User: The target is an amino acid adenylation protein from Gammaproteobacteria: MKYQFCTTNALTKWLKTDLPRLPAEPGKQVGVNSITSTAEQMSWQLHIIENSYGSWHKTIIATEANSRFTVFIPVDLLMTPDQLTKRLQMEWQYVLAETLQLHSDMPRSDIAFLLSNLSDVSFETEWVKNTDLSVNGHIGDAGLWLTQTLADKRRAELSPELALELAVYLNTQPKRVQKKARFIPAEKLLEYCHTLDGAGQPSTQDEKCTDLLQPGGNVVYLKDFKP

The starting binder is a nanobody, numbered sequentially along its chain: QVQLAETGGGLVQPGGARTLSCAASESEFPIVVMGWYRQAPGKPRELVAEIEDDGTTKYGDSLKGRFTISRDNAANTVNLQMNNLAPEDTALYYCNATQKPDGRTVFYWGQGTQVTVSS

The two are predicted to dock like this:
Amino acid sequence: MKYQFCTTNALTKWLKTDLPRLPAEPGKQVGVNSITSTAEQMSWQLHIIENSYGSWHKTIIATEANSRFTVFIPVDLLMTPDQLTKRLQMEWQYVLAETLQLHSDMPRSDIAFLLSNLSDVSFETEWVKNTDLSVNGHIGDAGLWLTQTLADKRRAELSPELALELAVYLNTQPKRVQKKARFIPAEKLLEYCHTLDGAGQPSTQDEKCTDLLQPGGNVVYLKDFKP
Amino acid sequence: QVQLAETGGGLVQPGGARTLSCAASESEFPIVVMGWYRQAPGKPRELVAEIEDDGTTKYGDSLKGRFTISRDNAANTVNLQMNNLAPEDTALYYCNATQKPDGRTVFYWGQGTQVTVSS
Repeated sequence: MKYQFCTTNALTKWLKTDLPRLPAEPGKQVGVNSITSTAEQMSWQLHIIENSYGSWHKTIIATEANSRFTVFIPVDLLMTPDQLTKRLQMEWQYVLAETLQLHSDMPRSDIAFLLSNLSDVSFETEWVKNTDLSVNGHIGDAGLWLTQTLADKRRAELSPELALELAVYLNTQPKRVQKKARFIPAEKLLEYCHTLDGAGQPSTQDEKCTDLLQPGGNVVYLKDFKP
Repeated sequence: QVQLAETGGGLVQPGGARTLSCAASESEFPIVVMGWYRQAPGKPRELVAEIEDDGTTKYGDSLKGRFTISRDNAANTVNLQMNNLAPEDTALYYCNATQKPDGRTVFYWGQGTQVTVSS
């Protein structure tokens, strides 16, 4: 397995490293490819924002290509790509586990087995300069929501606890890509994770989709969420 | 990081008893759940027992009341008492611990200890 971490220009500058551009198909523009996660590769779009205008407090936002699963990484100090790889891998698995505990009927033992099976997967890491415009659009929306949330709380720093809370909420909200059916990011990421552990058992979507996708149930628009 | 040290595995005769023990290293955050899981050859892993820091227990459906979990919170130690062992209890037994640092659920696994029930 391989992580493909795609960085925007802003994040590449913050990392202070020279990253290769993701090659494009013939006749297409280099560095703006659409990204997809496959059985061999887990692809993420990454971007960095200031927590408020001119703030030295920053947040890295990472979104998984297929599920739109999103995590927030508060950063105050520079990190190497290797340090950031470890931080990203830990955070997306923590957010998934917490989301499943709070918003699914999945027993604790099954969540523990899921994460144990994921730990058996060997990941190599590829860092590339690339911006998937569709995925980065979702990052932009999440970034605006984050900065507004911090402004409403009169805070510049994103605590680890708030970062988790915002990610859990965001990953349980219905998303749509183009004209396709709506989906829940956490559920779609869970389905992808099951393809990696070799269990071969499809996740049961009936209970999860019913609980998360029904209008007027647990659906709250991002602008209306108060942490 | 939490490290788990498992003891008490080995060869046991049918109808015998054995106690598994697992000690967790000290850490900054309290351990909220400890438990035992097992995997027999060619079978999926299954819950044996888990115990919360408040003493609440949960057992796997297949144990028929033969196993008892207990916990010492001060020592960060969990014990599994296994009675009336049968060949179908032959498995690799794993200790597990759960923490919630900053609200994040983290699972730790032991290397496992083999229990073999045979004549």

How does it sit?

Reply: All structures and binding effects here are a model's predictions, plausible guesses rather than measurements. The binder's Glu50 forms a salt bridge with target Arg108, flanked by binder Val33 and Phe107. Framework residues Tyr37, Arg45 and Trp109 cover target Phe113. In the binder's CDR3 loop, Lys100 and Arg104 pair with target Glu98 and Glu91 respectively.

User: Do Val32 to Thr and Thr98 to Val together improve or worsen binding?

Reply: They are predicted to worsen it greatly. Binder Val32 has no steady target contact, and Thr98 only grazes target Arg108. The variant has no reliable pose, and neither replacement can be blamed alone.

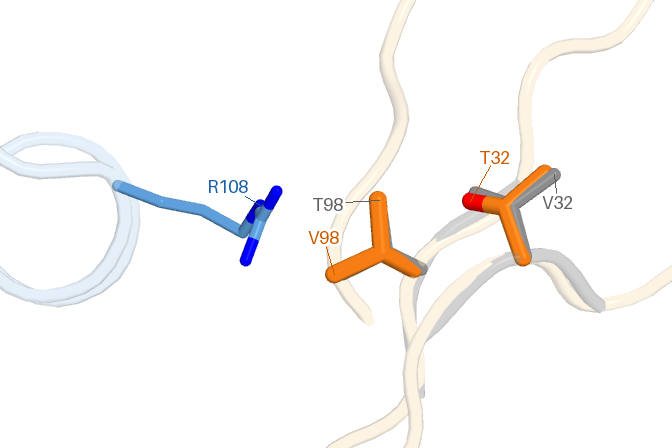
Thr98 to Val and Val32 to Thr overlaid on the reference pose near target Arg108, with old side chains gray, new ones orange and target residues blue. The close-ups each come from a single predicted structure, whose polar contacts are dashed; the text counts only contacts that most of the models share.

User: Does Gly103 to Ile make this a weaker binder?

Reply: Yes, much weaker in the prediction. The glycine brushes target Glu98 and Leu164, while the variant cannot be placed with confidence. A branched side chain may crowd the loop or restrict its turn.

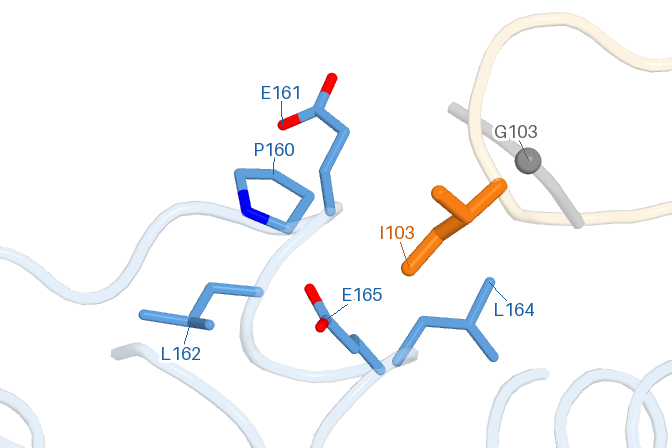
Gly103 to Ile on the reference pose, near target Pro160, Glu161 and Leu164.

User: Would Thr98 to Ser tighten or loosen the grip?

Reply: It is predicted to tighten it, so this variant becomes the reference. The pose shifts, and serine hydrogen-bonds to target Arg108, which threonine hardly reaches. Losing the methyl group may let the hydroxyl approach more easily.

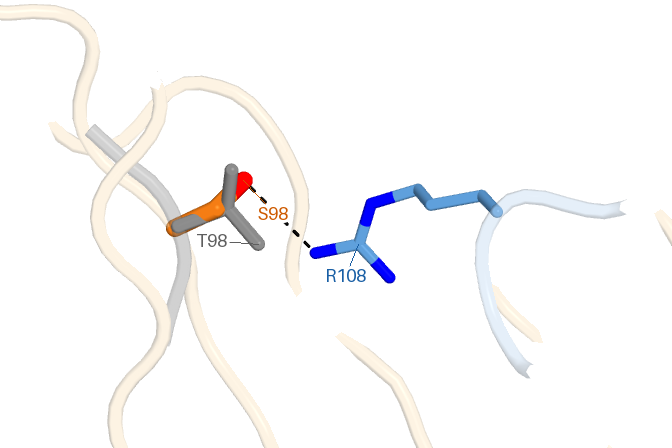
Thr98 to Ser beside target Arg108.

User: Rate Glu50 to Asp for its effect on binding.

Reply: Very harmful, as modelled. The salt bridge with target Arg108 gives way to an uncertain pose. Aspartate keeps the charge but is one carbon shorter, suggesting that reach matters.

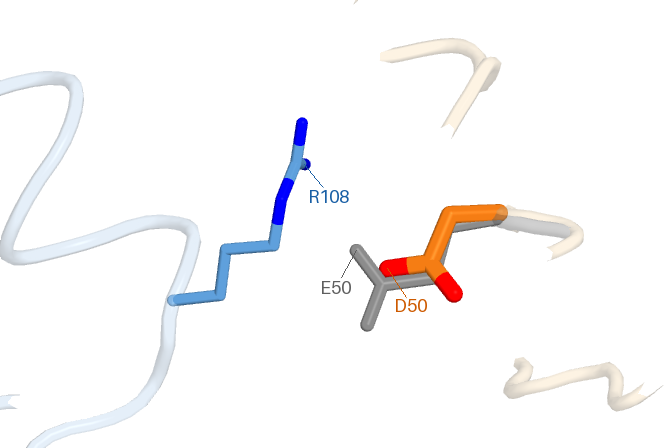
Glu50 to Asp on the reference pose, with target Arg108.

User: Is binding better or worse with Lys100 to Gln plus Gly103 to Arg?

Reply: Far worse, by prediction, with no dependable pose. Glutamine removes the charge that pairs with target Glu98, while arginine adds bulk near target Leu164. Either could be responsible.

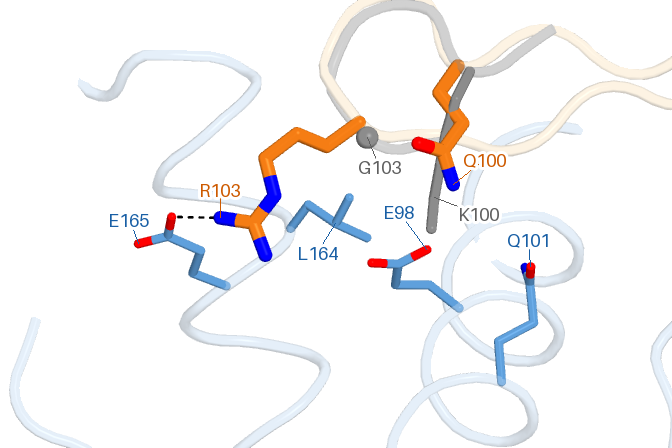
Gly103 to Arg and Lys100 to Gln, with target Glu98, Gln101 and Leu164.

User: Does Glu50 to Tyr weaken binding?

Reply: Yes, predicted binding falls sharply, and no clear pose emerges. Tyrosine is long but uncharged, so it cannot reproduce the salt bridge with target Arg108.

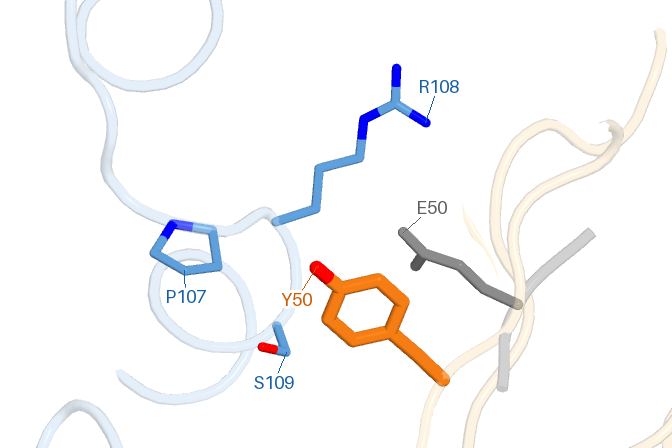
Glu50 to Tyr, with target Pro107, Arg108 and Ser109.

User: Would Val106 to Leu tighten or loosen the hold?

Reply: Loosen it, the model suggests. Both side chains rest against target Tyr94, but with leucine the pose moves and binder Asp102 loses contact with target Pro160. The extra length may displace the loop.

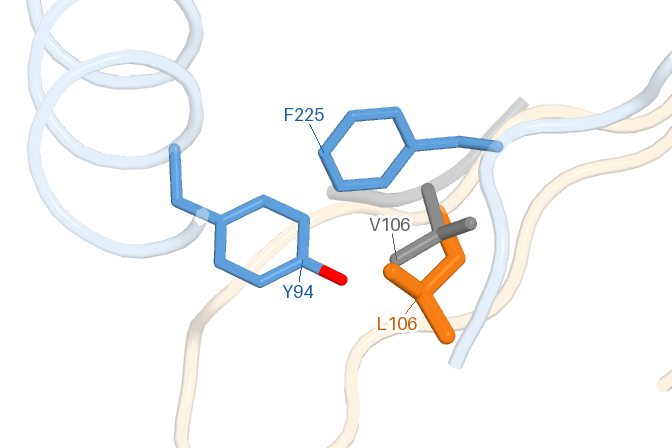
Val106 to Leu in the variant's pose, with target Tyr94 and Phe225.

User: How do you rate Ser98 to Gln with Gln99 to Glu?

Reply: The expected effect is very harmful. The serine that bonds to target Arg108 is gone, and the binder's placement becomes uncertain. Binder Gln99 has no stable target contact, but a new charge there could also contribute.

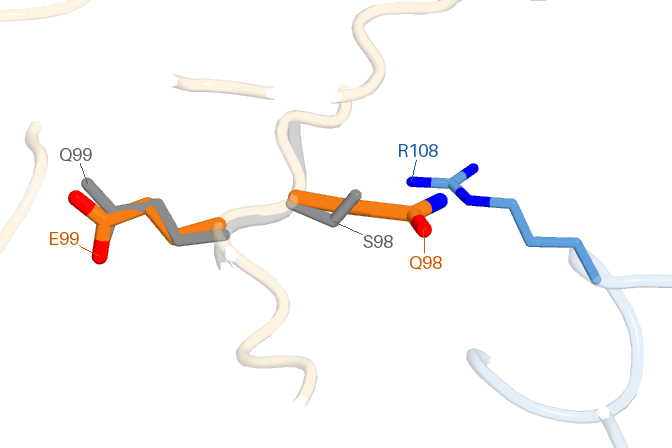
Ser98 to Gln and Gln99 to Glu on the reference pose, with target Arg108.

User: Do Gly103 to Asp and Phe107 to Leu improve or worsen binding?

Reply: They worsen predicted binding greatly, leaving no trustworthy pose. The binder's Phe107 lies against target Arg108, Ile111, Ala112 and Leu115, a patch leucine may fill poorly. Aspartate near target Glu98 could add repulsion.

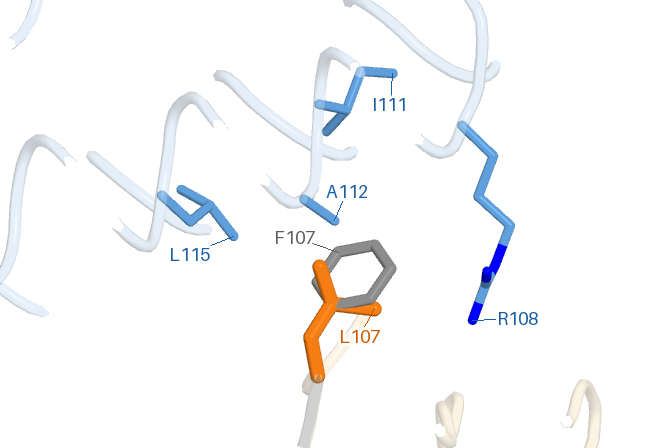
Phe107 to Leu on the reference pose, with target Arg108, Ile111, Ala112 and Leu115.

User: Is the binder weaker with Ser98 to Leu?

Reply: Yes, far weaker as computed. Leucine touches target Arg108 but cannot hydrogen-bond to it as serine does. In the shifted pose, that arginine gains a salt bridge with binder Glu52 and loses a hydrogen bond with binder Tyr37. The new pairing apparently fails to compensate.

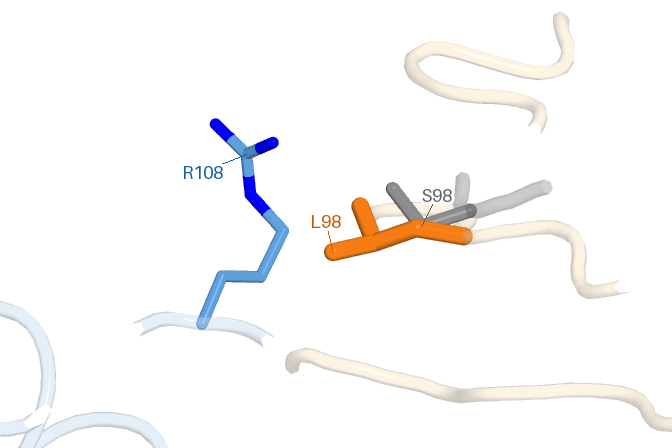
Ser98 to Leu beside target Arg108.

User: Would Asp102 to Tyr tighten or loosen the grip?

Reply: Tighten it greatly, according to the prediction, making this the new reference. Aspartate touches target Pro160 but sits near the like charge of target Glu161. Tyrosine lies against both and reaches target Leu222 and Phe225, probably relieving repulsion while adding packing. The pose shifts, and binder Tyr37 loses its hydrogen bond here too, so that bond seems dispensable.

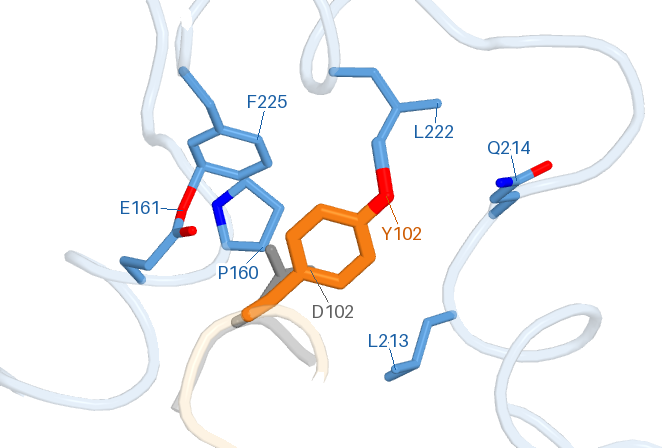
Asp102 to Tyr in the variant's pose, with target Pro160, Glu161, Leu222 and Phe225.

User: Rate Glu50 to Gln combined with Arg104 to Tyr.

Reply: Very harmful in the model, which finds no convincing pose. The replacements remove the charges that pair with target Arg108 and Glu91. Binder Arg104, although near the positive target Arg87, also contacts target Tyr94 and Leu164 and hydrogen-bonds to the backbone of Pro160. The two effects cannot be separated.

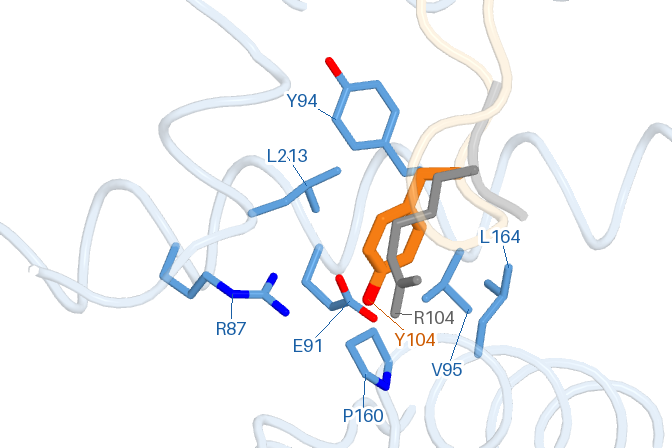
Arg104 to Tyr on the reference pose, with target Arg87, Glu91, Tyr94, Pro160 and Leu164.

User: Do Phe29 to Asn and Gly103 to Ser help or hurt binding?

Reply: They are predicted to hurt it badly. Binder position 29 has no steady target contact either way, and serine skims target Glu98 and Leu164 as glycine does. The contacts do not explain the loss.

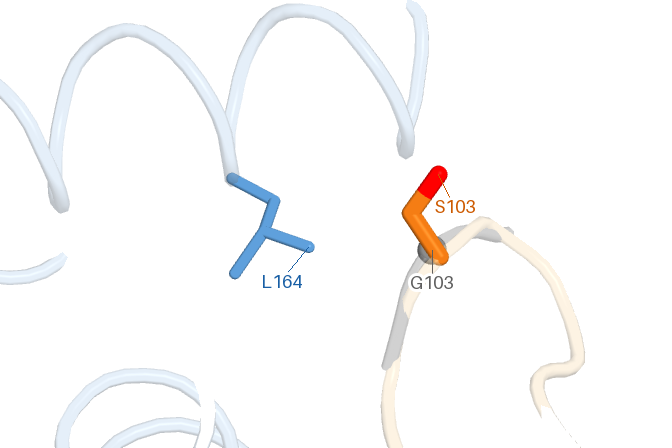
Gly103 to Ser beside target Leu164.

User: Does Phe29 to Arg alone weaken the binder?

Reply: Yes, it is expected to be much weaker. Neither residue holds a lasting target contact, yet the pose moves. Phenylalanine might support the binder's own loops, though that is conjecture.

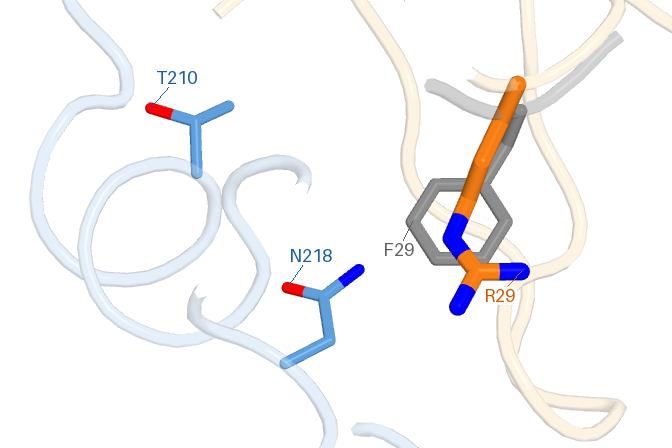
Phe29 to Arg, with target Thr210 and Asn218.

User: Would Tyr102 to Arg with Phe107 to Leu tighten or loosen the hold?

Reply: Loosen it severely, as modelled, with no settled pose. The binder gives up one ring against target Pro160 and Glu161 and another against the patch around target Ile111. Both variants carrying Leu107 fare poorly, but neither isolates it.

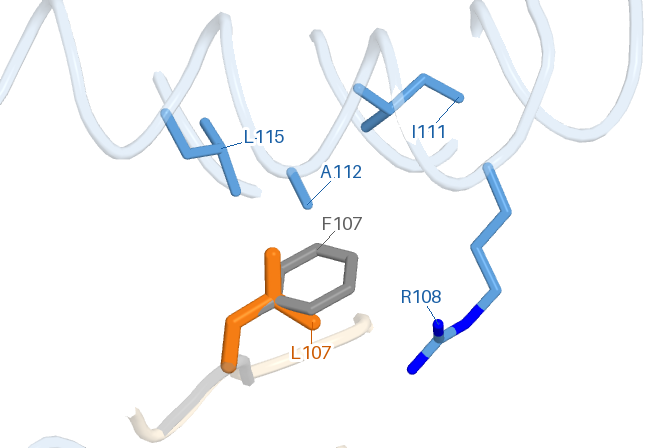
Phe107 to Leu on the reference pose, beside target Arg108, Ile111, Ala112 and Leu115.

User: Rate Lys58 to Asn together with Gln99 to Asn.

Reply: Beneficial, by prediction, and the variant becomes the reference. Binder Lys58 only brushes target Pro107, and neither Gln99 nor either asparagine touches the target steadily. The pose shifts, but the contacts offer no clear reason for the gain.

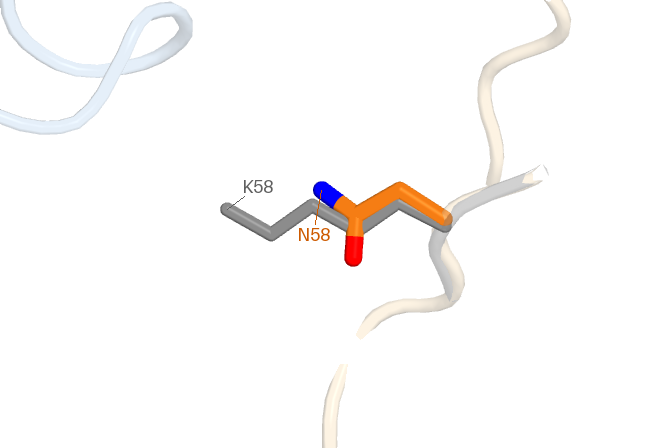
Lys58 to Asn, with the earlier binder overlaid on the variant's pose.

User: Which design comes out best overall?

Reply: The one carrying Lys58 to Asn, Thr98 to Ser, Gln99 to Asn and Asp102 to Tyr: QVQLAETGGGLVQPGGARTLSCAASESEFPIVVMGWYRQAPGKPRELVAEIEDDGTTNYGDSLKGRFTISRDNAANTVNLQMNNLAPEDTALYYCNASNKPYGRTVFYWGQGTQVTVSS

It is predicted to bind far better than the start, with a confidently modelled interface.

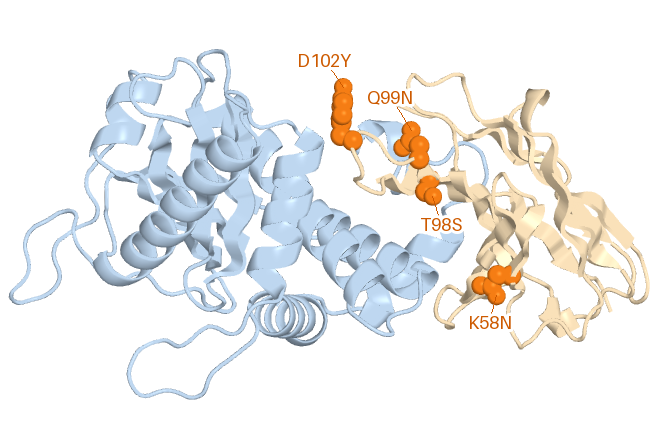
The final complex, with the target pale blue, the binder pale orange and the changed side chains as orange spheres.

User: What does this target want from a binder?

Reply: The predictions favor surrounding target Arg108 with a long acidic side chain, binder Glu50, and a small hydrogen-bonding one, Ser98. Binder Val33 and Phe107 supply packing there, while Tyr37 and Arg45 cover target Phe113.

Along CDR3, they favor an uncharged aromatic at 102 against target Pro160 and Glu161, the contacts that persist in the final design, and a compact valine at 106 against target Tyr94. The best design also keeps positive Lys100 and Arg104 opposite target Glu98 and Glu91, and Thr105 hydrogen-bonded to target Gln101. The asparagines at binder positions 58 and 99 are supported only as a pair.

In the binder, the predictions argue against shortening or neutralizing Glu50, adding bulk at 98, 103 or 106, placing an acid at 102, and swapping Phe29 for a polar residue, even though it makes no steady contact with the target.